Mutating an antibody Fv against a Variovorax NUDIX hydrolase

The target is a NUDIX hydrolase from Variovorax, or possibly one domain of it: MSISDDTWPFSDAPNVACFTVRSIMNEAAPILLVFHDEDDGAWQMLPGGGADASEAMIVGLKQLVQLDETLVELANLPLGWFARREDKNSPWISRPRAEFPAD

The site combines largely hydrophobic strands, an acidic loop and nearby helices. The starting antibody Fv is: VH: QVQLVQSGAEVKKPGSSVKVSCKASGGGGVPLGISWVRQAPGQGLEYLGYIGFVIDTVRYNQKFKGRVTITADKSTSTAYMELSSLRSEDTAVYYCARGTGGESPHAGLAYWGQGTMVTVSS VL: DVVMTQSPLSLPVTLGQPASISCRSSQSLLDSDGNTYLYWFQQRPGQSPRRLIYKVSNRASGVPDRFSGSGSGTDFTLKISRVEAEDVGVYYCMQSLEYPLTFGQGTKLEIK

Co-folded model of the target and the binder:
Amino acid sequence: MSISDDTWPFSDAPNVACFTVRSIMNEAAPILLVFHDEDDGAWQMLPGGGADASEAMIVGLKQLVQLDETLVELANLPLGWFARREDKNSPWISRPRAEFPAD
Amino acid sequence: QVQLVQSGAEVKKPGSSVKVSCKASGGGGVPLGISWVRQAPGQGLEYLGYIGFVIDTVRYNQKFKGRVTITADKSTSTAYMELSSLRSEDTAVYYCARGTGGESPHAGLAYWGQGTMVTVSS
Amino acid sequence: DVVMTQSPLSLPVTLGQPASISCRSSQSLLDSDGNTYLYWFQQRPGQSPRRLIYKVSNRASGVPDRFSGSGSGTDFTLKISRVEAEDVGVYYCMQSLEYPLTFGQGTKLEIK
Repeated sequence: MSISDDTWPFSDAPNVACFTVRSIMNEAAPILLVFHDEDDGAWQMLPGGGADASEAMIVGLKQLVQLDETLVELANLPLGWFARREDKNSPWISRPRAEFPAD
Repeated sequence: QVQLVQSGAEVKKPGSSVKVSCKASGGGGVPLGISWVRQAPGQGLEYLGYIGFVIDTVRYNQKFKGRVTITADKSTSTAYMELSSLRSEDTAVYYCARGTGGESPHAGLAYWGQGTMVTVSS
Repeated sequence: DVVMTQSPLSLPVTLGQPASISCRSSQSLLDSDGNTYLYWFQQRPGQSPRRLIYKVSNRASGVPDRFSGSGSGTDFTLKISRVEAEDVGVYYCMQSLEYPLTFGQGTKLEIK
């Protein structure tokens, strides 16, 4: 609704490449885990469980925001941080990546 | 905790090959690529190459062109580095390393494996 | 290849005193994206390298604030404000602007 080029909240361009997984894009799995990489500013948008590289795919940032507009709340997520939530109706909780729980 | 676990030490004869493995796990994200670096005894660090798991990119330091082969098994998040036509000067500890989550040969090697000693002697 | 030159190569330091390590690159490490791709690593005896500083001045997670990096272009410095016993090891600078990635020769820090 309100997400357009004029209201785009990310410093990244809407078409910047982001990493995600087929279960999100093809099977409607909810986005529950987000990383904003400290090395190169890349984004990963994940369903919360572990995923391996064979499931990974690249899509544009805007495409993911259109799937889940709560991602705009993370536009200011610092480099080297992650955000996690319990389910799609829960608030995002953000922490430095070093605090990511051991599996 | 990101972990990179490498295969065990190897003793090889000149002219043979060695293949070292590196399994990435932990940290919650998807590992996107692995770099390889070696260190001869008492010497500095030398970059060998990189493999990207998603963008399917393999890059080699030209110094090793024709002798090094880097491959991966994406389903196990495992990279392999094979060095052929071994010489005594290839005796070194071989490390795998990765960036924090980017998939670039230019990523800043944030996490390192424990190293694999390869000894080449007659 | 970009040549990375460190000085000094050997650095004996008294506990509690500051230490400074210089790294010079054969070309500017500033990229068109505005980032400068210069990194510092610590290798303690018998261990794998550990990243200390990324992109000139950013401390990696878990690195004490007594470590700081500075510099621009071709000249860079790692500083330790007060050396502790656990700081013994070899320190390397690295560039990742140009392929292949290249490292300085290393600076061995020892307690005198």

Binder residues carry H: for the heavy chain or L: for the light chain, numbered sequentially along each. Unprefixed residues belong to the target, including the acidic run from Asp37 to Asp40. All structures are computed, and each outcome comes from comparing predicted interfaces, not from measurement. Each design is made from and compared with the reference, the best design so far.

Problem: How does H:Gly28Asp + H:Tyr111Asn, in CDR-H1 and CDR-H3, compare with the start?

Solution: It comes out behind in the prediction. H:Gly28 lies at the edge of Leu33, Phe35, Leu46 and Phe100, while H:Tyr111 grazes Arg97. Those hydrophobic neighbors may disfavor aspartate, but the variant cannot be placed reliably.

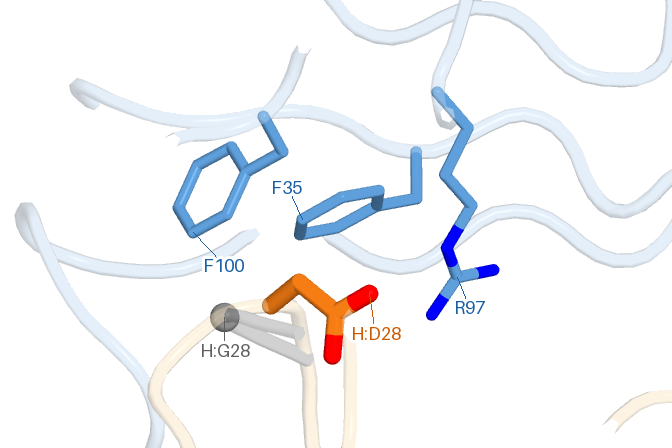
H:Gly28Asp near Phe35, Arg97 and Phe100, with the old residue gray, the new one orange and target residues blue. The close-ups each come from a single predicted structure, whose polar contacts are dashed; only those that persist from model to model count as bonds in the text.

Problem: What does H:Gly29Ser + H:Ala107Ser do in the same loops?

Solution: Computed binding goes up. Where glycine made only glancing contact, H:Ser29 rests against Phe35 and hydrogen-bonds to Arg97. H:Ser107 skims Asp39, as alanine did, and H:Thr100 loses a bond to that residue's backbone. Neither mutation is tested alone, and both enter the reference.

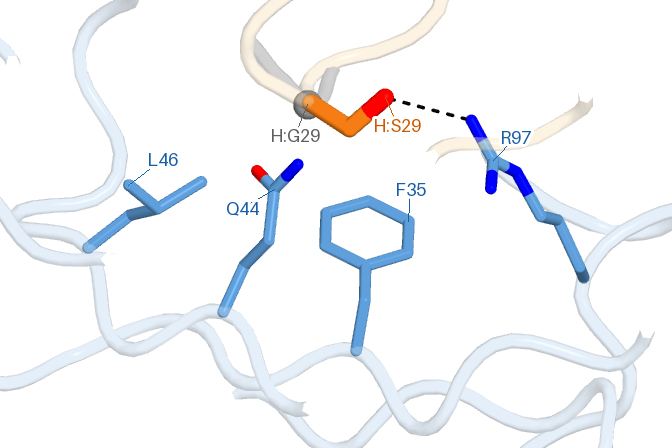
H:Gly29Ser beside Phe35, Gln44, Leu46 and Arg97.

Problem: What follows when H:Gly27Glu + H:Gly102Arg adds a charge to each loop?

Solution: Predicted affinity is far lower. Replacing glycines that hardly reached the target, H:Glu27 forms a salt bridge with Arg97 and H:Arg102 one with Asp40. However, H:Thr100 and H:Gly101 lose hydrogen bonds to Asp37, suggesting that the fit of CDR-H3 outweighs added charge pairs.

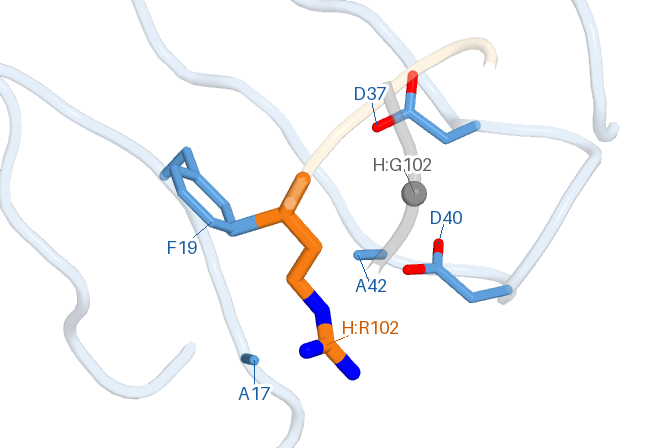
H:Gly102Arg with Phe19, Asp37, Asp40 and Ala42.

Problem: How does H:Gly27Tyr + L:Tyr37Arg fare, changing CDR1 of each chain?

Solution: Computed binding goes down. H:Tyr27 reaches Phe100 and Ala102, whereas glycine had little contact. L:Arg37 stays on the fringe of Asp39, like the tyrosine before it. These contacts do not explain the decline.

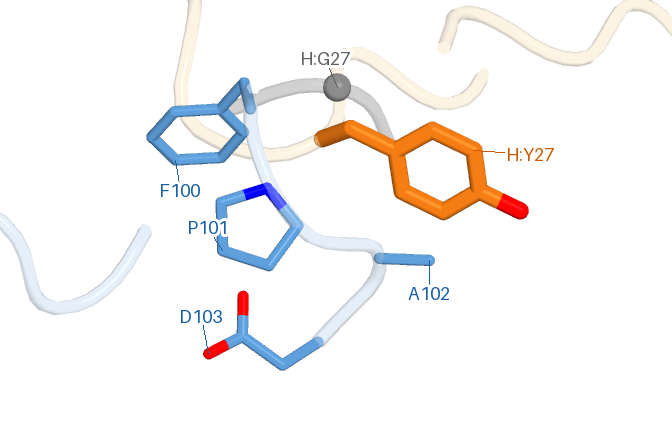
H:Gly27Tyr near Phe100, Pro101 and Ala102.

Problem: What is the effect of two new aspartates, H:Ser29Asp + H:Arg98Asp?

Solution: The design comes out far behind in the prediction. In the reference, H:Ser29 bonds to Arg97, whose positive charge lies close to H:Arg98. Acids look complementary, but no dependable pose emerges. Losing the serine's contacts or altering the base of CDR-H3 could be responsible.

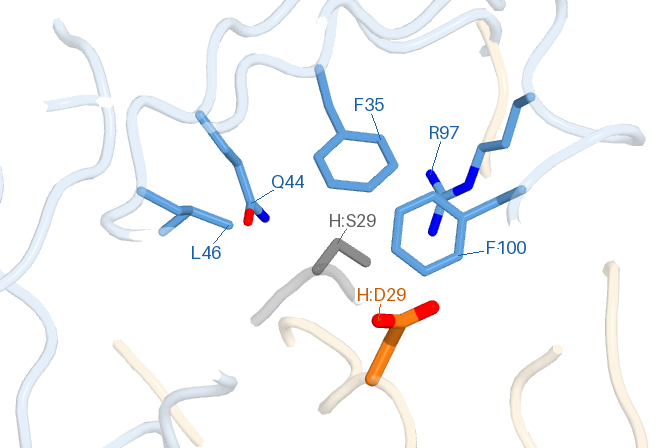
H:Ser29Asp laid onto the reference pose, near Phe35, Gln44 and Arg97.

Problem: Where does H:Phe53Tyr + H:Thr100Asp, in CDR-H2 and CDR-H3, place?

Solution: Its predicted affinity is much lower. H:Phe53 originally leans on Ala53, and H:Thr100 hydrogen-bonds to Asp37 and Asp39. The new arrangement is uncertain, but swapping a hydroxyl for a carboxylate among acids plausibly causes repulsion.

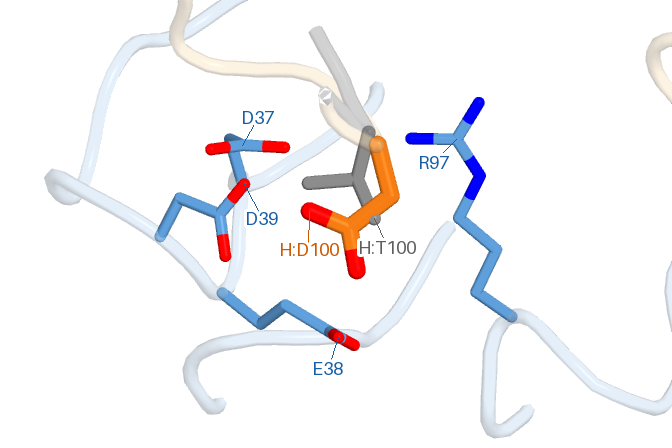
H:Thr100Asp overlaid on the reference pose, with Asp37, Glu38, Asp39 and Arg97.

Problem: What happens with H:Ser29Leu + L:Lys55Thr, the latter in CDR-L2?

Solution: Computed binding goes down sharply. H:Leu29 contacts Phe35 and Arg97 but cannot make serine's hydrogen bond. L:Lys55 bonded to the backbone of Glu38 and Asp39, whereas the shorter threonine finds no lasting contact. Either loss may matter.

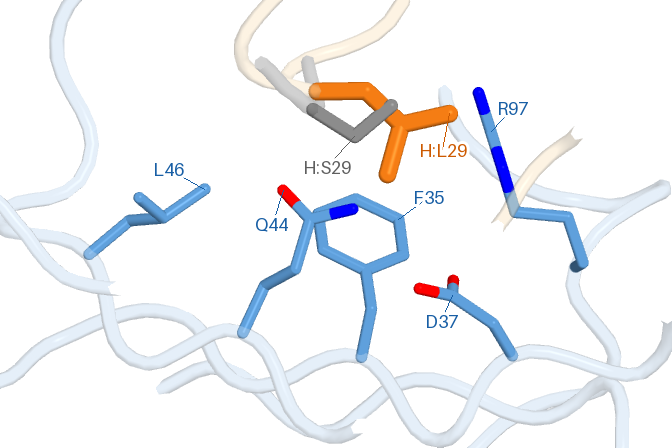
H:Ser29Leu among Phe35, Gln44, Leu46 and Arg97.

Problem: How does the aromatic pair H:Ser29Tyr + L:Tyr37Phe compare?

Solution: It falls behind the reference in the prediction. H:Tyr29 keeps the Phe35 contact and Arg97 bond, but H:Val30 leaves Ala53 and H:Val54 leaves Phe19. The leucine design shares these losses, so bulk at H:29 may displace other contacts. L:Phe37 also gives up a marginal contact with Asp39.

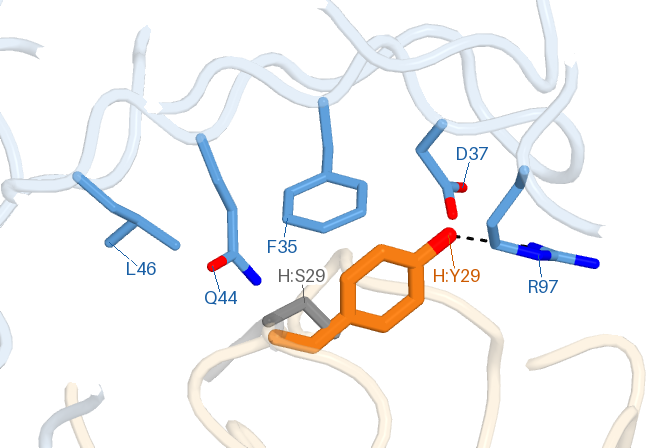
H:Ser29Tyr with Phe35, Gln44, Leu46 and Arg97.

Problem: What do two tyrosines, H:Gly28Tyr + H:Thr100Tyr, bring?

Solution: Predicted affinity is far lower. H:Tyr28 settles against Leu33, Phe35 and Phe100, which glycine only brushed. H:Tyr100 lies against the acidic run without threonine's side-chain bonds to Asp37 and Asp39, and L:Lys55 loses its Asp39 bond. Extra packing apparently fails to replace these polar contacts.

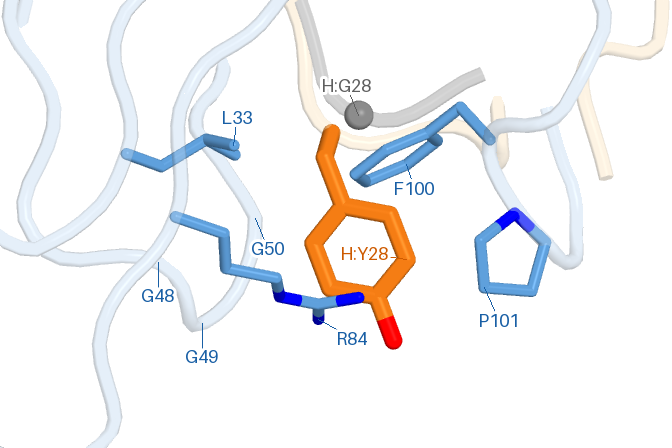
H:Gly28Tyr near Leu33, Gly48, Gly49 and Phe100.

Problem: How does H:Gly102Asn + H:Ser107Arg, both in CDR-H3, turn out?

Solution: Computed binding goes down steeply. The small original residues sit just within reach of the acidic run. Larger ones may crowd the loop despite arginine's complementary charge, though the variant's pose is too uncertain to tell.

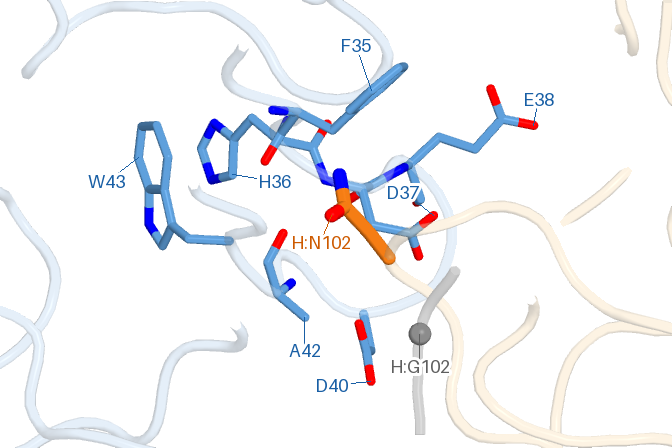
H:Gly102Asn superimposed on the reference pose, near Asp37, Asp40 and Ala42.

Problem: What does H:Gly101Lys + H:Tyr111Gln do in that same loop?

Solution: The prediction puts it far behind. H:Gly101 bonds to Asp37 through its backbone, while H:Tyr111 scarcely meets Arg97. Such a close backbone approach may leave no room for lysine, but there is no trustworthy pose to confirm this.

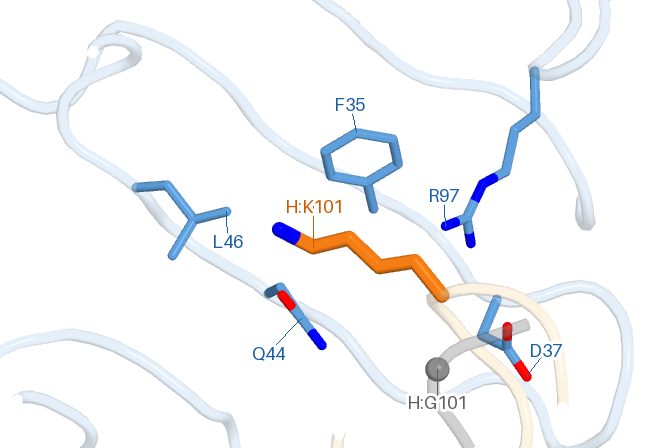
H:Gly101Lys placed on the reference pose, with Phe35, Asp37 and Gln44.

Problem: What results from H:Val30Ile + H:Thr100Ser, in CDR-H1 and CDR-H3?

Solution: This design comes out ahead in the prediction. H:Ile30 retains valine's backbone bond to Gln44 and contacts with Ala51 and Ala53, and also reaches Leu46. H:Ser100 preserves threonine's hydrogen bonds. Fuller hydrophobic packing with the hydroxyl retained may explain the pair's gain, and both carry forward.

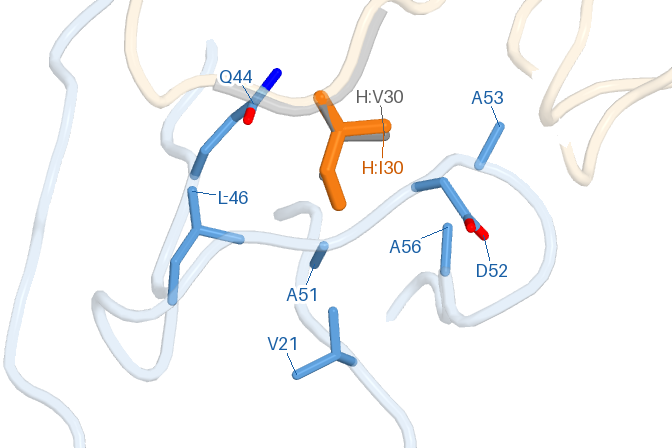
H:Val30Ile beside Gln44, Leu46, Ala51 and Ala53.

Problem: How does H:Gly27Phe + H:Ser100Tyr compare?

Solution: Predicted affinity is lower. H:Phe27 merely trades glycine's faint contacts with Phe35 and Phe100 for one with Arg97. H:Tyr100 again lacks the side-chain bonds to Asp37 and Asp39, and H:Gly101 loses its Asp37 bond. A short hydroxyl side chain seems to fit H:100 better.

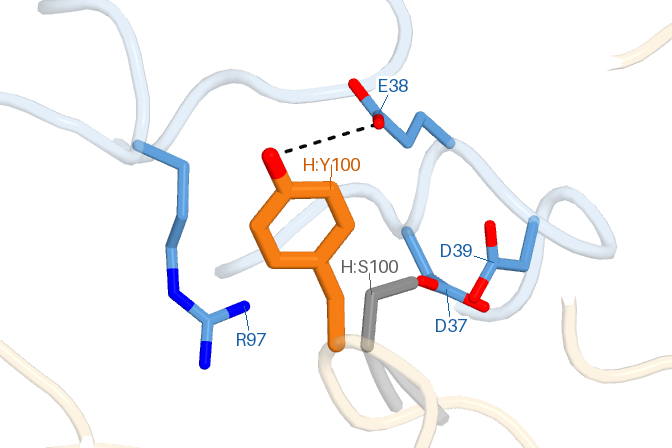
H:Ser100Tyr with Asp37, Glu38, Asp39 and Arg97.

Problem: What happens with H:Pro31Val + H:Glu103Tyr, in CDR-H1 and CDR-H3?

Solution: Computed binding goes up. H:Val31 only skirts Ala53, like proline. Glutamate rested on Phe19, whereas H:Tyr103 also covers Ala17, Asp40 and Ala42, bonding to Ala17's backbone and, through its own backbone, to Asp40. Asp39 gains contacts with H:Ser107 and L:Tyr39 but loses bonds to H:Ser100 and L:Arg51. Broader packing and one less acid near Asp40 may help, though neither mutation is isolated. Both join the reference.

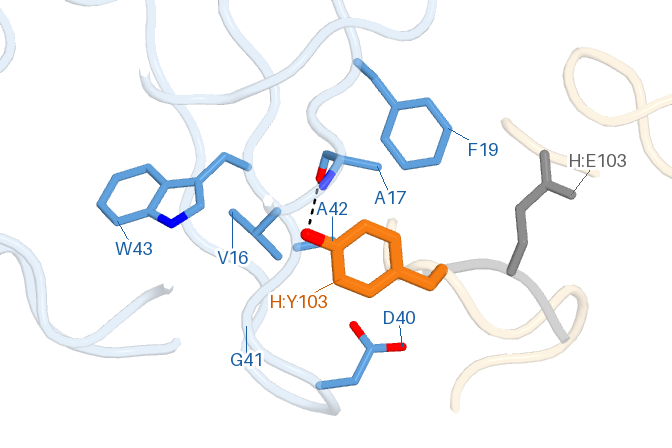
H:Glu103Tyr among Ala17, Phe19, Asp40 and Ala42.

Problem: Where does H:Tyr103Asn + L:Tyr54His, the latter in the framework, place?

Solution: It is about level in the prediction, so the reference stays. H:Asn103 keeps the Phe19 contact and backbone bond to Asp40 but loses tyrosine's wider reach. L:His54 still lies against Glu38 and adds a hydrogen bond, while H:Ser100 and L:Arg51 regain Asp39. Gains may offset losses, or H:103 may mainly need to be uncharged.

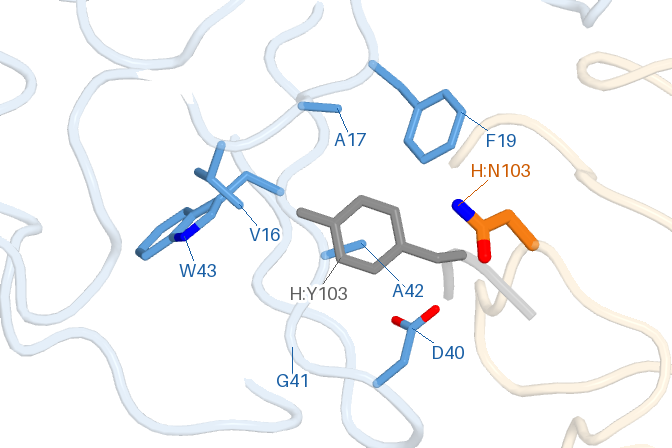
H:Tyr103Asn near Ala17, Phe19, Asp40 and Ala42.

The best design carries H:Gly29Ser + H:Val30Ile + H:Pro31Val + H:Thr100Ser + H:Glu103Tyr + H:Ala107Ser. Its interface is confidently modelled, and its predicted affinity is far higher than the start's. Its sequence is: VH: QVQLVQSGAEVKKPGSSVKVSCKASGGGSIVLGISWVRQAPGQGLEYLGYIGFVIDTVRYNQKFKGRVTITADKSTSTAYMELSSLRSEDTAVYYCARGSGGYSPHSGLAYWGQGTMVTVSS VL: DVVMTQSPLSLPVTLGQPASISCRSSQSLLDSDGNTYLYWFQQRPGQSPRRLIYKVSNRASGVPDRFSGSGSGTDFTLKISRVEAEDVGVYYCMQSLEYPLTFGQGTKLEIK

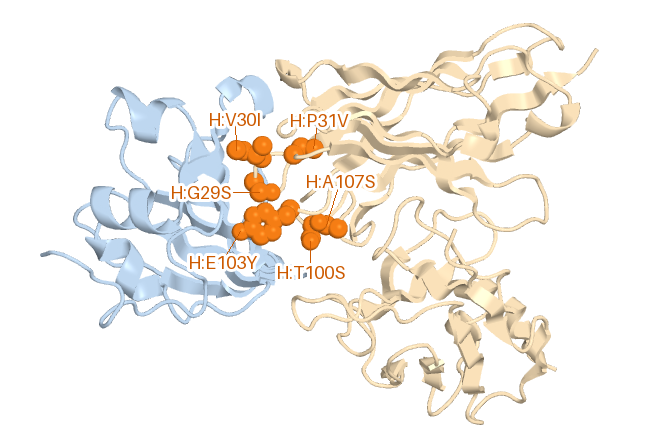
The final complex, with the target pale blue, the binder pale orange and side chains that differ from the start as orange spheres.

The predictions favor hydrophobic side chains at H:30, H:32 and H:53 to H:55, covering Phe19, Leu46, Ala53 and Ile58. They favor small hydroxyl residues at H:29, facing Arg97, and H:100, facing Asp37. Glycines at H:101 and H:102 bond to Asp37 through their backbones, and a neutral tyrosine or possibly asparagine suits H:103. L:Tyr39, L:Arg51, L:Tyr54 and L:Lys55 supply polar and basic partners for Glu38 and Asp39. Because mutations come in pairs, blame is tentative, but the predictions advise against enlarging H:27, H:28, H:101 or H:102, and against bulky or acidic residues at H:29 and H:100.